Student: The target is an Rrf2 family transcriptional regulator from Bacteroidota: MKFNTKTRYGLRTMIELAVQGTERGVYQKEISERQEISFKYLDQIIASLKASGLIVNSEGRMSGYILAKDPEKISVYDIYKAFEHELMIIECLKGEGKCSRERLCAAREFWNGLNDIIINYLESTSLIELAIKQEEINEGEAASMFYI

The starting design is a 71-residue minibinder: RRRRVRATVTVGGVTATDAAAISAKNTRRVSIPWGTIEYEKADDADDEEVRRRVRRAKFRALRELYRRRKQ

Folding the sequences together gives this model.
């Protein structure tokens, strides 16, 4: 199982906005530099995040990007869905697959159970939690450099 | 030593402040989708200090909001 590159970078983008954002938001150039994502690729990521209602431009002109709602109300699964369809770890779970054993398959029930666990993990992990972890890392890094 | 900015941030109904109280000089209040930001600054405080204080106040509020959710 493999997550889309846009999903991985989208998560880092959302964390950056949660950590660095103020009323002007965070400029795309700042995101590009801090997260080491090309400016051009970030265009696509930002477009998807805006389309999903997760970010907006801050008010005014020449403004950055800002979270569209409280980071406590944004799950990792919300971010995943900005770039990918419903999470299906195998084709059989789509329900459109032409498996003649679909309703008679214990293995499908096993895979459905695993799929639910993964979705639940993503849904239970909020952006606020990741932002707090990232800020703790940032504070520890700054303190360490100060005392070296 | 230099308390030139006081920033207050509200997110998710939780309010927090960074920096000591100062005499109000330039007061601003801004509403954004995730909360409100209010700050007072001395005339010679720069934008980076404002952003730093706002970010610190924001994280005080976020940590408290998260703590309440875990209870």
């Amino acid at each position: 199982m493999k997550f889309n590159t846009k999903t991985r970078y989208g998560l880092r983008t959302m964390i950056e906005l949660a950590v660095q954002g103020t009323e002007r938001g965070v400029y795309q150039k700042e995101i590009s530099e801090r997260q080491e994502i090309s400016f051009k690729y970030l265009d696509q990521i930002i477009a998807s995040l805006k389309a999903s209602g997760l970010i907006v431009n801050s008010e005014g002109r020449m403004s950055g990007y800002i979270l569209a709602k409280d980071p406590e109300k944004i799950s990792v699964y919300d971010i995943y869905k900005a770039f990918e369809h419903e999470l299906m770890i195998i084709e059989c779970l789509k329900g459109e697959g032409k498996c003649s054993r679909e309703r008679l398959c214990a293995a499908r029930e096993f895979w459905n159970g695993l799929n639910d666990i993964i979705i639940n993990y993503l849904e239970s992990t909020s952006l606020i939690e990741l932002a707090i972890k990232q800020e703790e890392i940032n504070e520890g890094e700054a303190a360490s450099m100060f005392y070296i | 030593r230099r308390r030139r900015v006081r920033a207050t941030v509200t997110v998710g109904g939780v309010t927090a402040t960074d920096a000591a109280a100062i005499s109000a000089k330039n007061t601003r209040r801004v509403s954004i989708p995730w909360g409100t930001i209010e700050y007072e600054k001395a005339d010679d405080a720069d934008d980076e200090e404002v952003r730093r204080r706002v970010r610190r106040a924001k994280f005080r509020a976020l940590r408290e909001l998260y703590r309440r959710r875990k209870q």

Where does it sit?

Tutor: Its helix lies across the target's 17–24 helix end and loop, residues 70–72, and the 128–139 helix. Its strands and a loop meet target residues 22–23 and 66–70. Every structure, gain, loss and neutral effect here is computed, not measured.

Student: What happens to the binder with W to S at position 34 and R to E at 69?

Tutor: A large predicted loss, with no reliable placement. Loop residue W34 rests against target L67 and K69, and helix residue R69 pairs with target E72. Lost bulk or charge repulsion could be responsible.

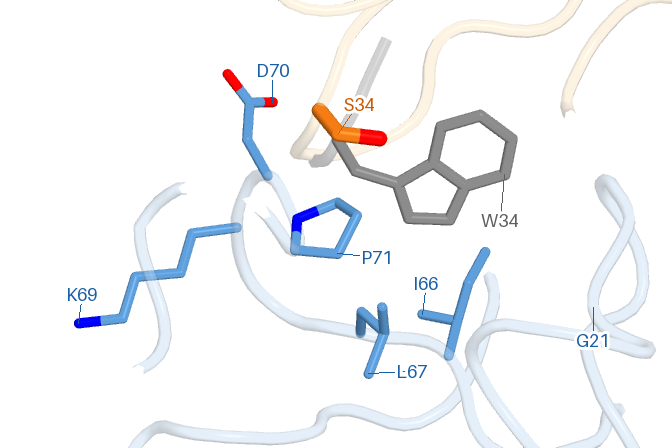
W to S at 34, overlaid on the baseline pose near target L67 and K69, with the old side chain gray, the new orange and target residues blue. The close-ups each come from a single predicted structure, whose polar contacts are dashed; a bond that most other predictions lack is treated as absent in the text.

Student: F to M at 59 and L to E at 65, both helical?

Tutor: This mutant scores above the start and becomes the baseline. M59 keeps target A131 and E135 but leaves V19 and I132. E65 still meets target E72 and I128, despite acidic D70 nearby. Binder W34 gains a hydrogen bond to target L67's backbone, so the pair may improve the seating.

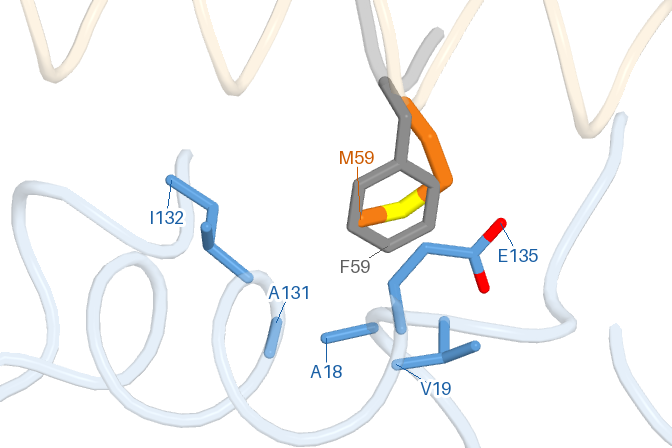
F to M at 59, near target A131, I132 and E135.

Student: G to F at 12, V to L at 54 and E to K at 65?

Tutor: It is expected to be a weaker binder. K65 forms salt bridges with target D70 and E72, but F12 finds no steady partner and L54 only grazes target T22. Attractive charges don't guarantee a better mutant.

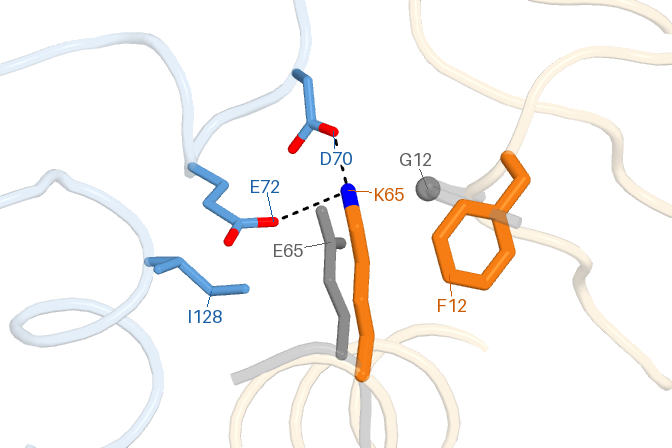
E to K at 65 and G to F at 12, with target D70, E72 and I128.

Student: K to F at 58?

Tutor: That scores far below the baseline. The lysine, on the helix, hydrogen-bonds to the backbone of target A18, V19 and G21, while phenylalanine merely touches G21. Carbonyls exposed at a helix end probably need a donor, which the ring lacks.

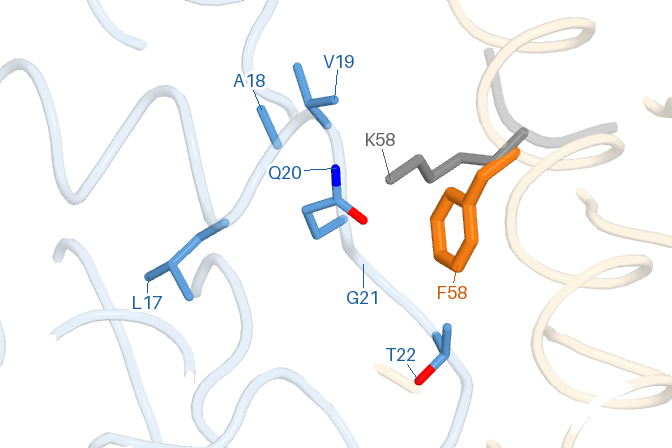
K to F at 58, beside target A18, V19 and G21.

Student: R to H at 51?

Tutor: No real change is predicted, so the baseline stays. Histidine loses hydrogen bonds to the backbone of target Q20 and G25, but keeps one to T22 and adds one to R24. It also removes a positive charge beside R24, perhaps evening the trade.

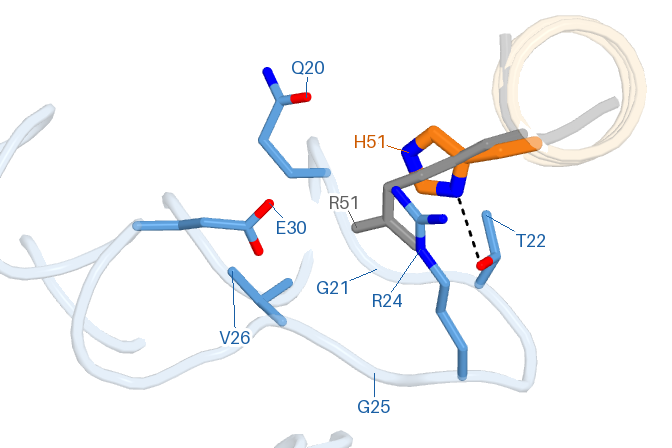
R to H at 51, near target T22 and R24.

Student: R to W at 51, K to Q at 58 and R to I at 63?

Tutor: The predicted loss is large, and the binder's position becomes uncertain. The mutant disturbs both hydrogen-bonding residues at the target's loop and removes R63's salt bridge to target E139. Their shares can't be separated.

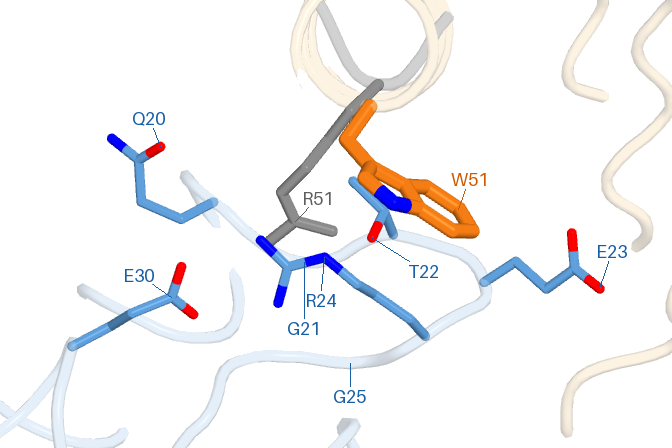
R to W at 51, beside target Q20, T22 and R24.

Student: R to I at 51 and R to M at 69?

Tutor: Together they are expected to hurt. I51 cannot hydrogen-bond and only brushes target T22 and R24. M69 still reaches target E72, without the salt bridge. Either loss could matter.

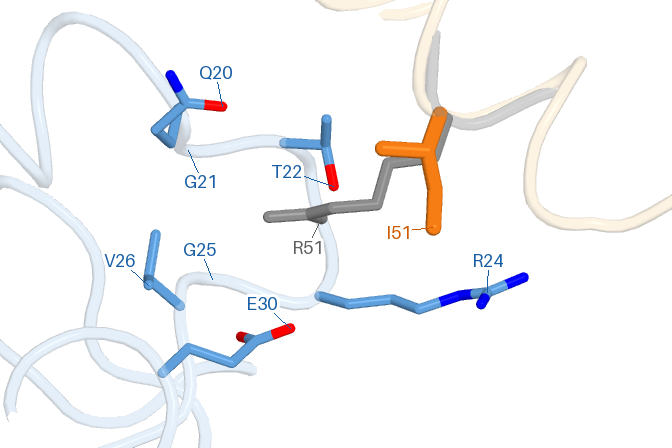
R to I at 51, near target T22 and R24.

Student: Y to K at 66?

Tutor: It is inferior by the score. This helix tyrosine covers target I128, E129 and I132, whereas lysine loses I128. A broad ring seems to suit those isoleucines better than a slender, charged chain.

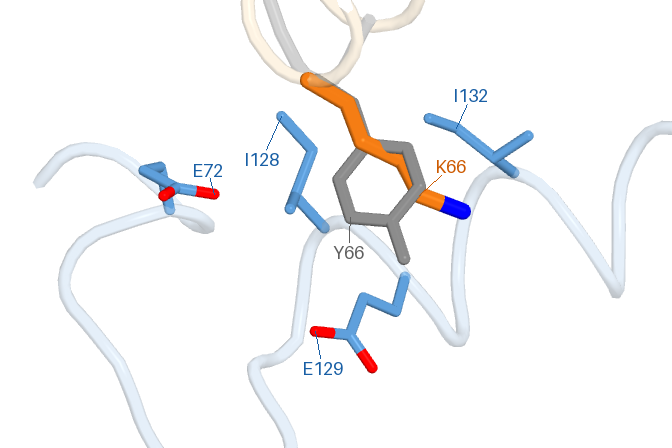
Y to K at 66, with target I128, E129 and I132.

Student: L to Q at 62?

Tutor: A predicted loss. The helix leucine touches target P71 and I128, and glutamine keeps only I128. New salt bridges appear elsewhere, but a polar amide probably fits this greasy spot poorly.

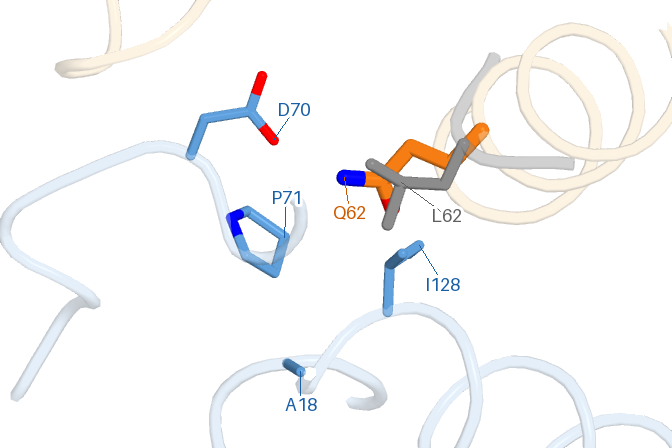
L to Q at 62, near target P71 and I128.

Student: V to L at 54 alone?

Tutor: It scores below the baseline. Leucine still meets target T22, but binder R51 loses its packing there, and binder I32 leaves target E23 and I66. The extra bulk may push its neighbours away.

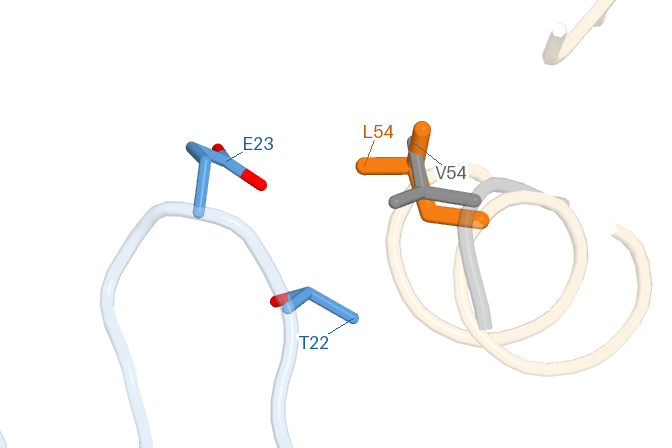
V to L at 54, beside target T22 and E23.

Student: R to A at 3, I to L at 32 and R to A at 69?

Tutor: A predicted gain, making this the baseline. The contacts don't explain it: position 3 has no steady partner, strand residue L32 only skims target E23 and I66, and A69 gives up the bridge to target E72. That bridge appears dispensable here.

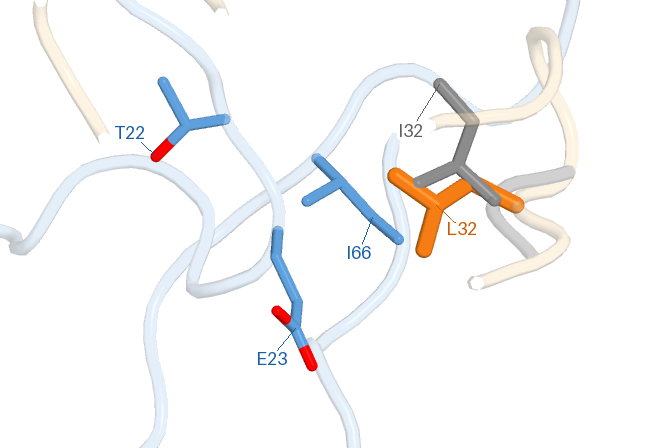
I to L at 32, with target T22, E23 and I66.

Student: K to V at 58, M to R at 59 and E to V at 65?

Tutor: It is expected to be a much weaker binder, with no dependable pose. Valine cannot replace K58's hydrogen bonds, a plausible cause, though putting charge near target I132 or altering the contact with E72 may contribute.

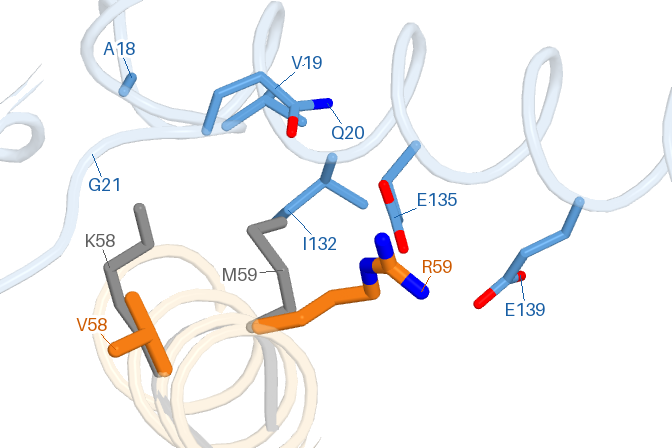
M to R at 59 and K to V at 58, overlaid on the baseline pose near target V19, I132 and E135.

Student: V to N at 30 and M to V at 59?

Tutor: This mutant is inferior by the score. Strand residue N30 keeps the contact with target E23, while V59 holds target E135 but loses I132. Valine may be too short, though neither mutation is isolated.

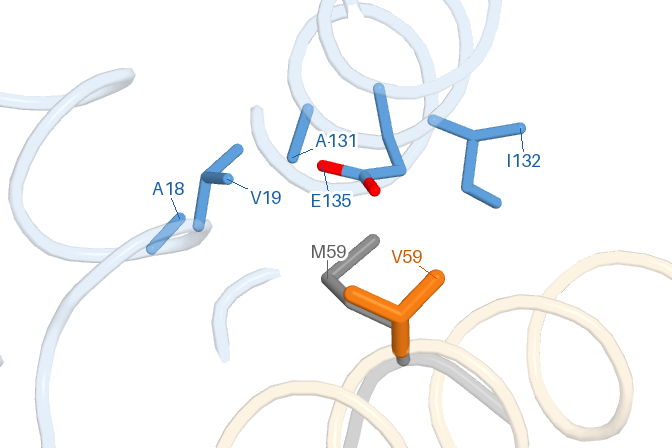
M to V at 59, near target I132 and E135.

Student: M to E at 59 and R to K at 63?

Tutor: These are expected to hurt badly, and no convincing complex emerges. E59 would bring an acid beside target E135, and the shorter K63 might reach target E139 less easily.

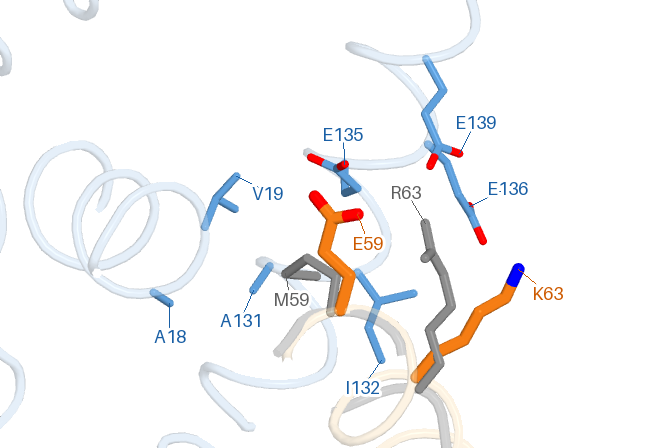
M to E at 59 and R to K at 63, overlaid on the baseline pose near target I132, E135 and E139.

Student: I to S at 37 and R to Y at 51?

Tutor: The mutant scores far below the baseline and has no trustworthy placement. Strand residue I37 lies against target T22 and E23, and R51 against T22 and R24. Shrinking one and making the other aromatic may spoil the fit around that loop.

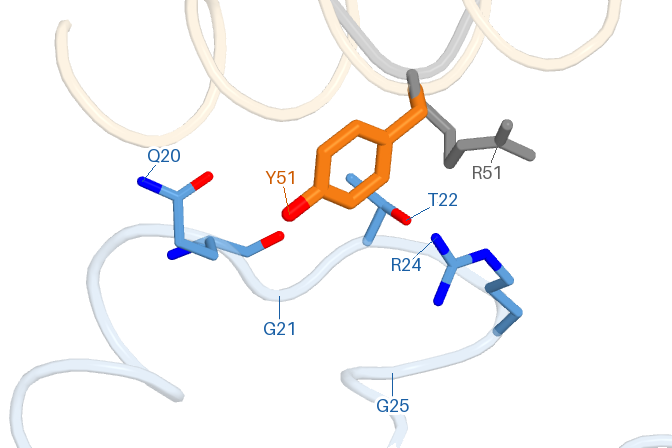
R to Y at 51, overlaid on the baseline pose near target T22 and R24.

Student: K to M at 41?

Tutor: It is superior by the score and becomes the baseline. Neither side chain makes steady target contact. However, binder Y39, on the same strand, gains contact and a hydrogen bond with target E23, while binder I37 leaves T22. The effect is probably indirect.

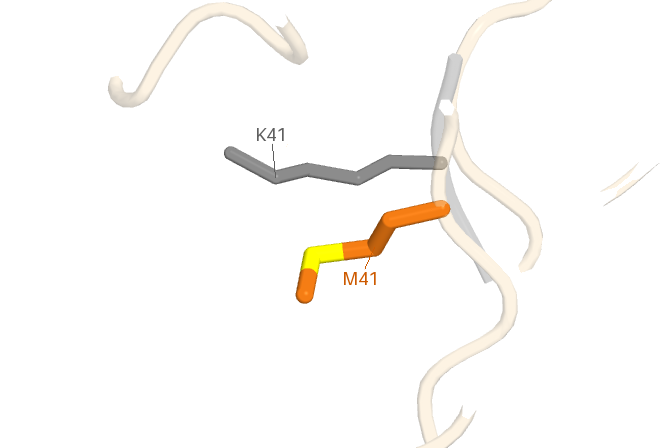
K to M at 41, with no target residue close enough to draw.

Student: Which design comes out best?

Tutor: That one, which scores far above the start and has a confidently predicted interface. It carries A3, L32, M41, M59, E65 and A69: RRARVRATVTVGGVTATDAAAISAKNTRRVSLPWGTIEYEMADDADDEEVRRRVRRAKMRALREEYRRAKQ

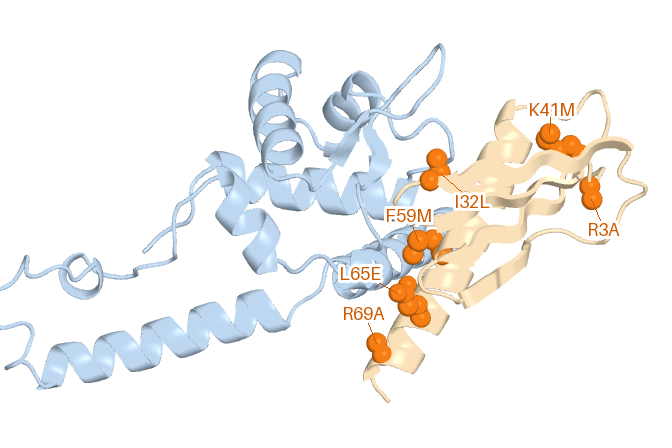
The final complex, target pale blue and binder pale orange, with side chains that differ from the start as orange spheres.

Student: So what does this target want from a binder?

Tutor: The predictions favor K58 donating hydrogen bonds to the target's 18–21 backbone, with L62 and Y66 covering the hydrophobic patch of target P71, I128 and I132. Beside the target's 22–24 loop, they favor a compact valine at binder position 54, arginine or histidine at 51, and Y39 reaching target E23. M59, W34, I37 and R63 seem worth keeping, though the evidence comes from combined mutations. Avoid a ring at 58, extra bulk at 54, and polar replacements like Q62 or K66, and don't assume that another salt bridge will help.